# Swapping residues in an antibody against ribose 5-phosphate isomerase B

The starting design is an antibody Fv, with a heavy chain (HC) and a light chain (LC), set against ribose 5-phosphate isomerase B from Clostridia. All structures and binding effects here are model predictions, and experiments might show otherwise.

Target: MKIGFGNDHAARGEIRAELMEHLKSRGHEVVDFGYAGEGAADYPVYARKVAHAVLSGEVECGILVCGTGIGMSIAANKVHGIRCAVCPDAYSAEKAREHNNANMIAIGARVVGPESLKVIMDSYLGATYNPKYDHRIAQIAEIEQAGE

Starting design: VH: EVQLVESGAEVKKPGASVKVSCKASGYTFTNHLIHWVRQAPGQRLEWMGWISADEGVTKYSQKFQDRVTITRDTSASTAYMELSSLRSEDTAIYYCARIKPVYGGFPSPNEDYQNDYWGQGTLVTVSS VL: QSALTQPASVSGSPGQSITISCTGTSSDIGGYYSVSWFQQHPGKAPKLMLYDASKRPSGVSSRFSGSKSGNTASLTISGLQAEDEADYYCSSSYLGVNQVFGGGTKLTVL

This is the structural model for those sequences.
């Protein structure tokens, strides 16, 4: 798959490199949207970049990595058409795709270790959405269209 | 092979109701929405609504919401559309369809989700 | 929602290319909603020709192509053939939900 990867300062350096190499080793193409710097990062900037890449078709899905996953998920979900799930474990990651058709996930580098992060990503990417839930996805879209 | 087979043509008087059936085969009926679309002679396609075959949840177009009822019977793999208070303007071909879903990201899970499948259409004639 | 705007008719000769336009708003075609194109011969159900503005389902000829720019989507038929004579409809939807159809375009092959 072609995957958009985004992070904040909590996942900089070795952790972001290790996660991206894992995805490549599983046969995925990774597009790196950053943050690759050394200081604090404006995490909504990177969540937004990945979100737009998903919607434009530049990438097939997005993975965001920050301290908890929460902030980047909140920011990504402000972009219409994005369904970004915070995934603290592999079961949540699987269901995020299977039941909720998440086109992005966010994971926390301060919540779990690198090996668990890899399992979470693999579980999300290996899952298949079940279209029986389309009416729920339609209801989410109605909320967006209403501008609430 | 995915198939949607609709009930036969109907002739109705103004003020009556009509109920068209749509029997699905060749796929897991509960995994997809069933849409209803009509087409009056020489007119464009008009979307009427859909039903979630699994939960029975419906969504109706604003134009038809006061007169249309969409239902299903999961044991028969069949969807139904009932239109009440018929008028001559309701003379049309009524289609059921399993419309290809599009999700923004992620490729379709298999070839079965790569296309639309439409019933043959049911002509409903409303005449006095 | 209002219909998407299509020309009422277009015509072409065998072997030519023709283009059918479909114009909407920033809230449908101009957004991240799916644009689909349907072919309908007299007395038959619509057939999906393109989805996501430019993608062909299995079994559709490569003579059919599509694009989207701003609030306008386009269907192009190259190498026009007699069997291409039909009505063509665009639609805009999210997940195939709340379909909004264009008024249709009658294609005549001369």
């Amino acid at each position: 798959m072609k995957i958009g990867f985004g992070n904040d300062h909590a996942a900089r350096g070795e952790i972001r490199a290790e996660l991206m190499e894992h995805l490549k080793s599983r046969g995925h193409e990774v597009v790196d949207f950053g943050y690759a710097g050394e200081g604090a990062a404006d995490y909504p900037v990177y969540a937004r970049k990945v979100a737009h890449a998903v919607l434009s078709g530049e990438v097939e899905c997005g993975i965001l990595v920050c301290g908890t996953g929460i902030g980047m998920s909140i920011a990504a979900n402000k972009v219409h058409g994005i369904r970004c799930a915070v995934c603290p474990d592999a079961y949540s990651a699987e269901k995020a795709r299977e039941h909720n058709n998440a086109n992005m996930i966010a994971i926390g580098a301060r919540v779990v270790g690198p090996e668990s992060l890899k399992v979470i990503m693999d579980s999300y990417l290996g899952a298949t959405y079940n279209p029986k839930y389309d009416h729920r996805i339609a209801q989410i879209a109605e909320i967006e269209q209403a501008g609430e | 092979e995915v198939q949607l087979v609709e009930s036969g043509a109907e002739v109705k008087k103004p003020g009556a109701s009509v109920k068209v059936s749509c029997k699905a085969s060749g796929y897991t009926f509960t995994n997809h929405l069933i849409h209803w679309v009509r087409q009056a002679p020489g007119q464009r396609l008009e979307w009427m609504g859909w039903i979630s075959a699994d939960e029975g949840v419906t969504k109706y177009s604003q134009k038809f919401q006061d007169r249309v009822t969409i239902t299903r019977d999961t044991s028969a793999s069949t969807a139904y559309m009932e239109l009440s208070s018929l008028r001559s303007e309701d003379t049309a071909i009524y289609y059921c369809a399993r419309i290809k879903p599009v999700y923004g990201g992620f490729p379709s899970p298999n070839e079965d989700y790569q296309n639309d499948y439409w019933g043959q259409g049911t002509l409903v004639t409303v005449s006095s | 929602q209002s219909a998407l705007t299509q020309p009422a008719s277009v015509s072409g000769s065998p072997g030519q290319s023709i283009t059918i336009s479909c114009t909407g708003t920033s809230s449908d075609i101009g957004g991240y909603y799916s644009v689909s194109w349907f072919q309908q011969h007299p007395g038959k159900a619509p057939k999906l020709m393109l989805y996501d503005a430019s993608k062909r389902p299995s079994g559709v000829s490569s003579r059919f192509s599509g694009s989207k720019s701003g609030n306008t989507a386009s269907l192009t038929i190259s190498g026009l053939q007699a069997e291409d004579e039909a009505d063509y409809y665009c639609s805009s939807s999210y997940l195939g939900v709340n379909q909004v159809f264009g008024g249709g375009t009658k294609l005549t092959v001369l």

Each chain is numbered sequentially, without an antibody numbering scheme. Binder residues carry HC or LC, and all others belong to the target.

HC CDR-H2 surrounds His135 and forms salt bridges with Lys132, Arg136 and Glu142. CDR-H3 reaches across to Arg83, Asn103 and a patch around Cys61 and Tyr124. The light chain lies mainly along the helix from Ile137 to Gln145. Each round is compared with the reference, the best design so far.

## Round 1: HC H32F

Is HC H32F predicted to enhance binding? Yes, it does. HC His32 only grazes Pro131, whereas phenylalanine packs against it, and a nonpolar aromatic face plausibly suits the proline ring. LC Tyr32 also gains a hydrogen bond to Glu144. This variant becomes the reference.

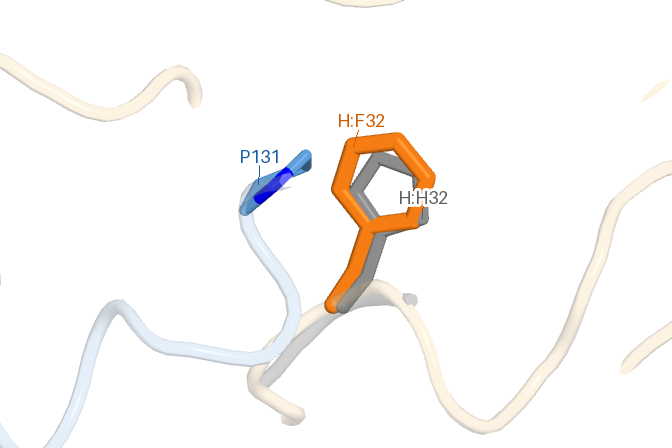
HC H32F beside Pro131, with the old side chain gray, the new one orange and target residues blue. These views use one predicted model apiece and draw its polar contacts as dashes; the description keeps to bonds found in a majority of the models.

## Round 2: HC G104F

In which direction does HC G104F push predicted binding? Nowhere much, so the reference stays. The backbone hydrogen bond to Asn103 survives, and the new ring rests on Leu55 and Gly81. However, LC Tyr32 loses its contacts with Gly81 and Glu144, which may cancel the gain.

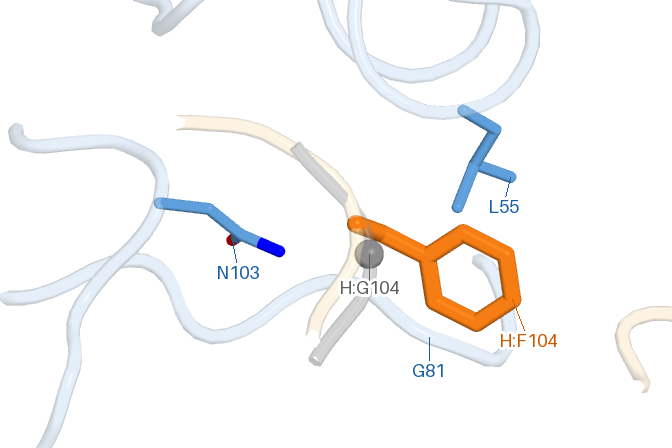
HC G104F with Leu55, Gly81 and Asn103.

## Round 3: HC N31R and K59A

What do HC N31R and K59A do to the computed strength of the complex? They weaken it and are dropped. HC Arg31 keeps the backbone hydrogen bond to Lys132, but HC Ala59 cannot replace the lysine's packing and salt bridge with Glu142. The lost charge pair is a likely cause, though neither swap is tested alone.

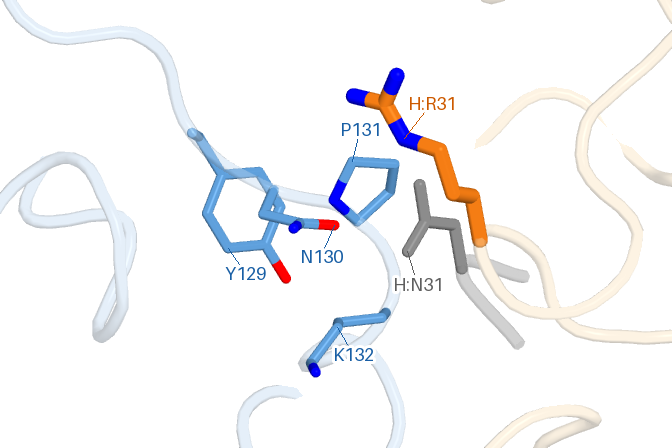
HC N31R near Tyr129, Asn130, Pro131 and Lys132.

## Round 4: LC Y32W and N98I

Is the variant with LC Y32W and N98I expected to bind less well than the reference? Yes, less well. LC Tyr32 lies against His80 and Gly81 and hydrogen-bonds to Glu144, while the bulkier tryptophan sits on His52 and Leu55 instead. LC Ile98 loses the asparagine's faint contact with Gln145, and LC Tyr94 switches its hydrogen bond from Arg83 to Glu144. The new packing apparently fails to repay the losses, and neither swap is kept.

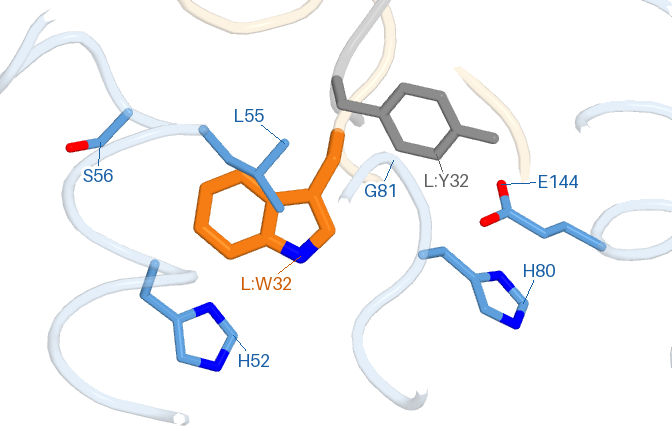
LC Y32W among His52, Leu55, His80, Gly81 and Glu144.

## Round 5: HC S52N and P101D

What happens to modelled binding if we go with HC S52N and P101D? It gets far weaker, and the pair is discarded. HC Ser52 hydrogen-bonds to His135; asparagine still touches that residue but bonds to the Lys132 backbone instead. HC Asp101 puts a negative charge near Asp134, which proline barely reached, and probably repels it. The pose shifts, and despite new contacts elsewhere, HC Leu33 leaves Asp134 and HC Glu55 leaves His135.

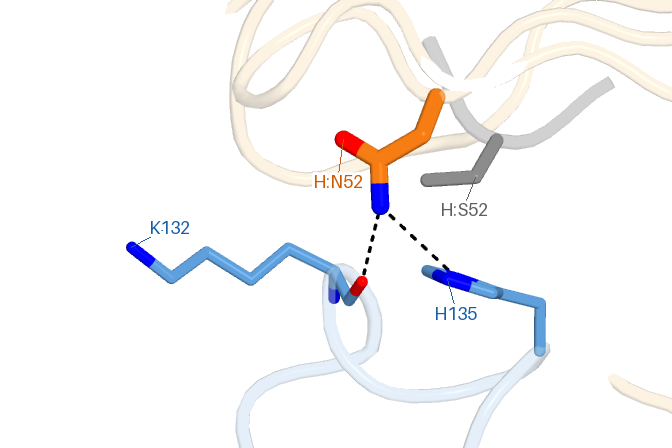
HC S52N with Lys132 and His135.

## Round 6: HC Y103E and Y113P, LC Y33R and V97A

Do HC Y103E and Y113P with LC Y33R and V97A enhance predicted binding? No, they reduce it, and the reference stands. HC Tyr103 packs on Asn101, Tyr129 and Asp134 and hydrogen-bonds to Arg83 and Asp134; glutamate offers only a salt bridge to Arg83. HC Pro113 loses Pro131, LC Arg33 gives up the hydrogen bond to Gln145, and LC Ala97 loses the valine's hold on the helix. One charge pair seems a poor trade for so much fitted surface.

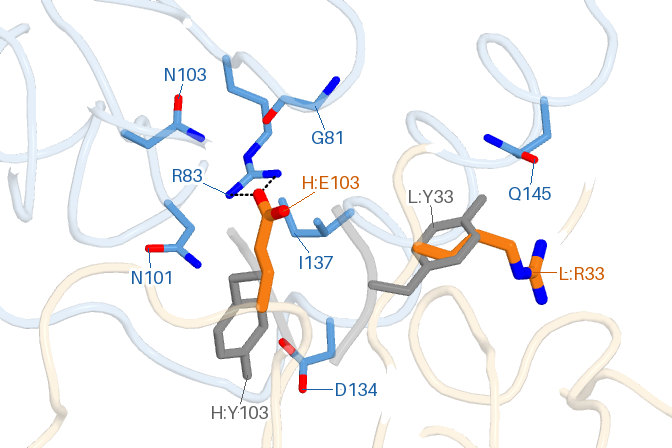
HC Y103E and LC Y33R with target residues including Arg83, Asn101, Asp134 and Gln145.

## Round 7: HC S52N, Y103V and Y113V, LC Y33L

Which way do HC S52N, Y103V and Y113V with LC Y33L push computed binding? Downward, so none is kept. Both valines lose the tyrosines' contacts, presumably for lack of reach, and LC Leu33, with no hydroxyl, only brushes Gln145. As in round 5, HC Asn52 turns to the Lys132 backbone while HC Glu55 lets go of His135, hinting that asparagine unsettles this corner.

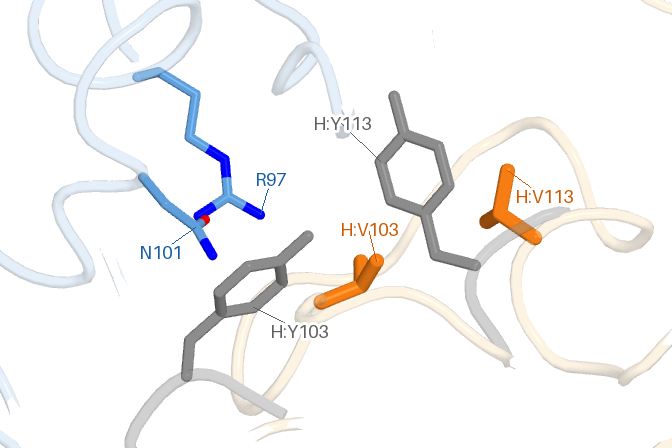
HC Y103V and Y113V with Arg97 and Asn101, the old binder laid onto the new pose.

## Round 8: HC G104F and LC G96L

What do HC G104F and LC G96L do to the modelled complex? They strengthen it, and both enter the reference. HC Phe104 again covers Leu55 and Gly81, while LC Leu96 packs on Asp134, where glycine made no lasting contact. LC Tyr32 loses His80, Gly81 and Glu144, but LC Tyr94 now hydrogen-bonds to the Gly81 backbone and Glu144 and packs on Gln145. Since HC G104F alone changed little, the leucine appears to make the difference, though it may need the phenylalanine.

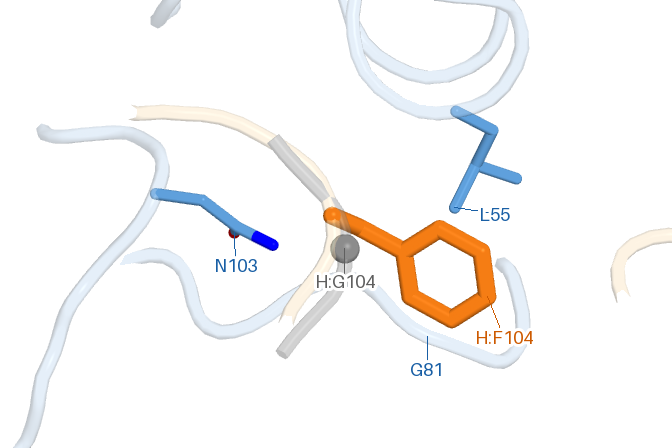
HC G104F shown with Leu55, Gly81 and Asn103.

## Round 9: HC T58K

Is the HC T58K variant predicted to bind less well than the reference? No, about as well, and it is not adopted. Neither threonine nor lysine holds on to the target. Neighboring HC Lys59 stops packing on Glu142, at no evident cost.

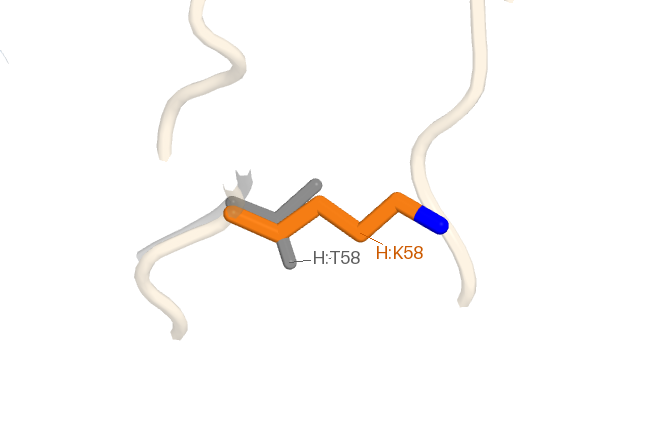
HC T58K, with no target residue close enough to draw.

## Round 10: HC F32L and D54T, LC Y94D and L95K

What happens to expected binding with HC F32L and D54T plus LC Y94D and L95K? It gets far weaker, and all are dropped. No reliable pose emerges, so the new contacts are unknown. The swaps remove the ring on Pro131, the salt bridge to Lys132, the LC Tyr94 hydrogen bonds and the LC leucine on Ala141. Any of these losses could contribute.

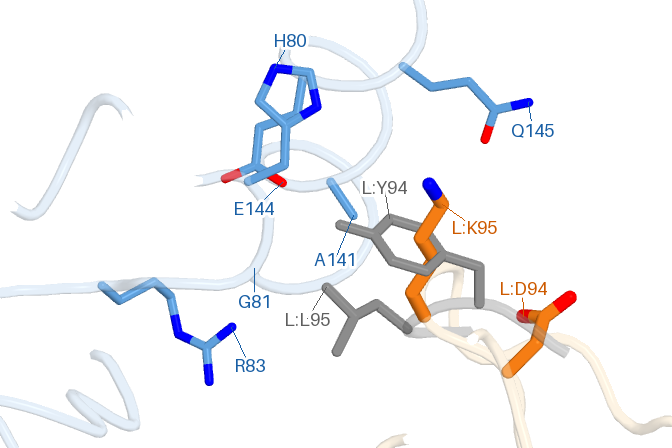
LC L95K and Y94D with Gly81, Arg83, Ala141, Glu144 and Gln145.

## Round 11: HC F106M

Does HC F106M enhance predicted binding? No, it is essentially unaltered, and phenylalanine stays. Methionine keeps the backbone hydrogen bond to Glu60 and the packing on Met1 and Arg97, while losing Cys61 and Tyr124. A flexible hydrophobic side chain seems to be enough here.

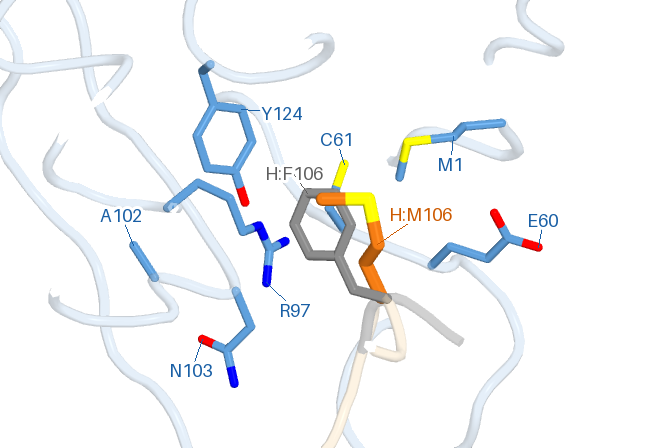
HC F106M among Met1, Glu60, Cys61, Arg97 and Tyr124.

## Round 12: HC N31D, F106M and Y113D, LC L95A

In which direction do HC N31D, F106M and Y113D with LC L95A push modelled binding? Downward, leaving the reference unchanged. HC Asp31 and HC Met106 retain their backbone hydrogen bonds, the methionine now resting on Cys61, Arg97 and Asn103. HC Asp113 loses Pro131, and LC Ala95 scarcely reaches Ala141. Because HC F106M alone was neutral, these packing losses are the likelier suspects.

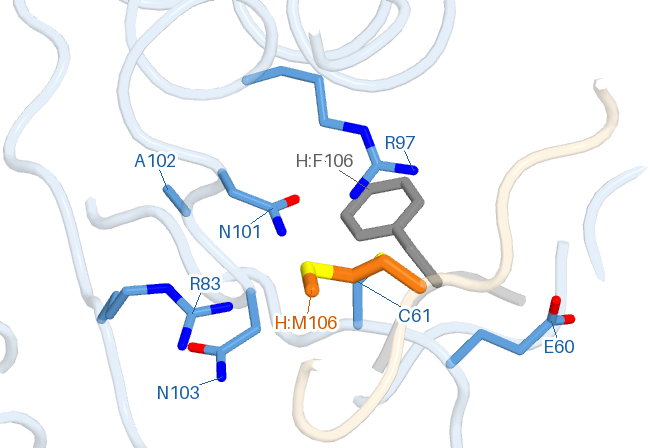
HC F106M with Glu60, Cys61, Arg97 and Asn103.

## Round 13: LC A53V

What does LC A53V do to the predicted strength of the complex? Nothing notable, and it is left out. Neither alanine nor valine at this CDR-L2 position makes steady contact with the target.

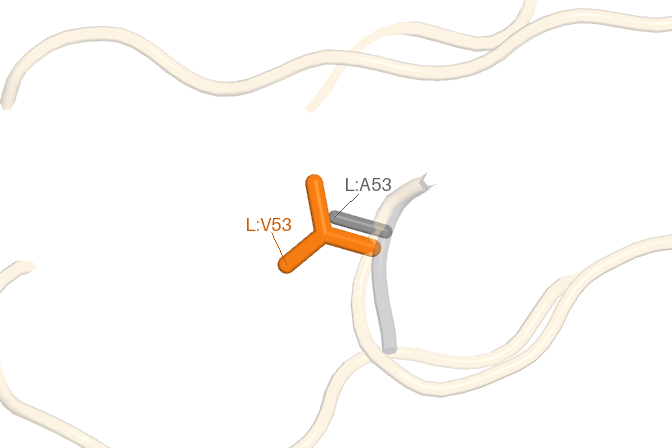
LC A53V, with no target residue within drawing range.

## Round 14: HC S52D

Is the HC S52D variant expected to bind less well than the reference? No, roughly as well, and serine is retained. Aspartate preserves both the packing and the hydrogen bond with His135, although HC Glu55 loses its own bond to that residue. Unlike asparagine earlier, aspartate keeps the serine's partner, which may explain why it is tolerated.

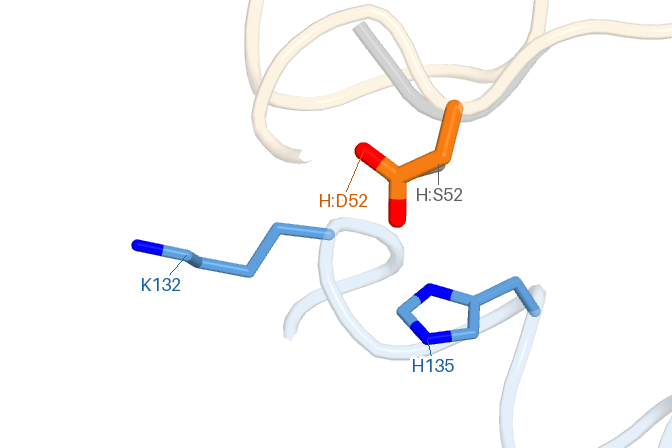
HC S52D beside Lys132 and His135.

## Round 15: HC T30S

What happens to computed binding if we go with HC T30S? Nothing really, so the reference holds. Both side chains only skim Lys132, and the missing methyl group seems to matter little.

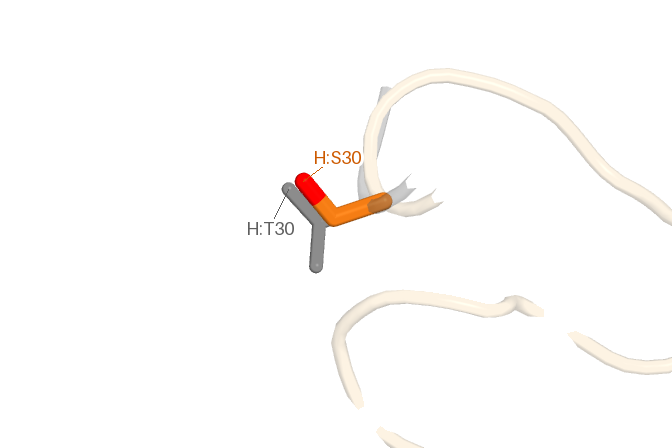
HC T30S, with no target residue near enough to show.

## Round 16: HC S52K and F106Y, LC Y94G and L95N

Do HC S52K and F106Y with LC Y94G and L95N enhance predicted binding? No, they reduce it sharply and are discarded. The binder has no dependable pose, so explanations are tentative. Lysine may crowd His135, tyrosine brings a hydroxyl toward the Cys61 patch, and the LC swaps remove side chains that held Gly81, Ala141 and Glu144.

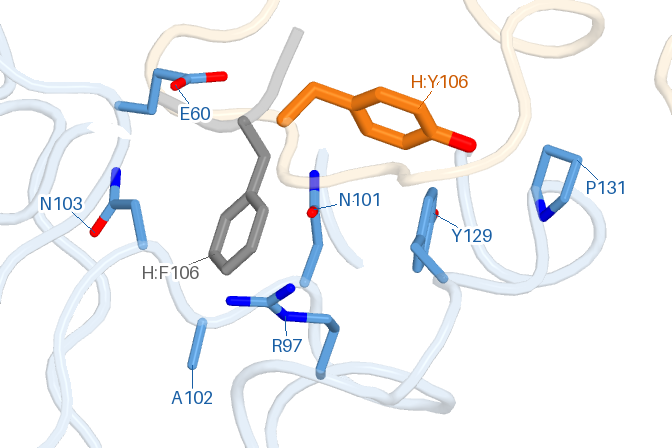
HC F106Y with Glu60, Arg97, Asn101, Asn103 and Tyr129.

## Round 17: HC T28D, K100I and P101A, LC V97L

Which way do HC T28D, K100I and P101A with LC V97L push modelled binding? Upward, and all are carried forward. HC positions 28 and 100 have no steady target contact before or after, and HC Ala101, like proline, barely meets Asp134. The longer LC Leu97 adds Ala138 to the valine's contacts with Ala141 and Glu142. LC Leu96 gains Ile137 and LC Tyr94 shifts its packing from Ala141 to Glu144, while LC Tyr33 loses its hydrogen bond to Gln145. Fuller coverage of the helix is a plausible reason, but no swap is isolated.

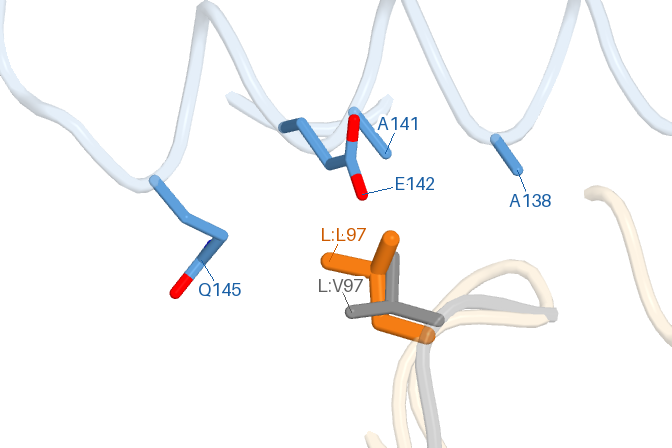
LC V97L against Ala138, Ala141, Glu142 and Gln145.

## The resulting design

The round 17 variant is the best overall, with a confidently modelled interface and far better predicted binding than the start. It carries HC T28D, H32F, K100I, P101A and G104F, plus LC G96L and V97L.

Final design: VH: EVQLVESGAEVKKPGASVKVSCKASGYDFTNFLIHWVRQAPGQRLEWMGWISADEGVTKYSQKFQDRVTITRDTSASTAYMELSSLRSEDTAIYYCARIIAVYFGFPSPNEDYQNDYWGQGTLVTVSS VL: QSALTQPASVSGSPGQSITISCTGTSSDIGGYYSVSWFQQHPGKAPKLMLYDASKRPSGVSSRFSGSKSGNTASLTISGLQAEDEADYYCSSSYLLLNQVFGGGTKLTVL

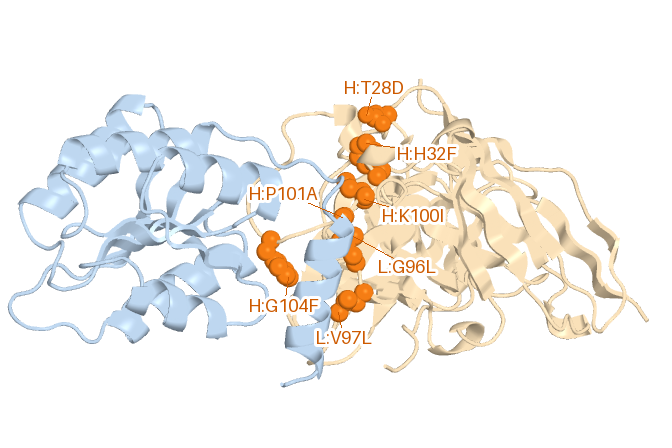
The final complex, with the target pale blue, the binder pale orange and side chains that differ from the start as orange spheres.

## What this target wants from a binder

The predictions favor aromatic rings at HC 32 and HC 113 against Pro131, and tyrosine at HC 103, where it packs and hydrogen-bonds around Asp134. Along the following helix they favor leucines at LC 95, 96 and 97, with LC Tyr94 bonding to Gly81 and Glu144. HC 106 accepts phenylalanine or methionine, and HC Phe104 accompanies a gain only alongside LC Leu96.

On the polar side, they favor a short hydrogen-bonding partner for His135 at HC 52, either serine or aspartate, and keeping the salt bridges from HC Asp54 to Lys132 and HC Lys59 to Glu142.

They disfavor shrinking or charging the packed tyrosines and leucines, an acid at HC 101 beside Asp134, asparagine or lysine at HC 52, and tryptophan at LC 32. These warnings come from combined swaps, so each is provisional. Single swaps at the fringe or away from the interface make little predicted difference.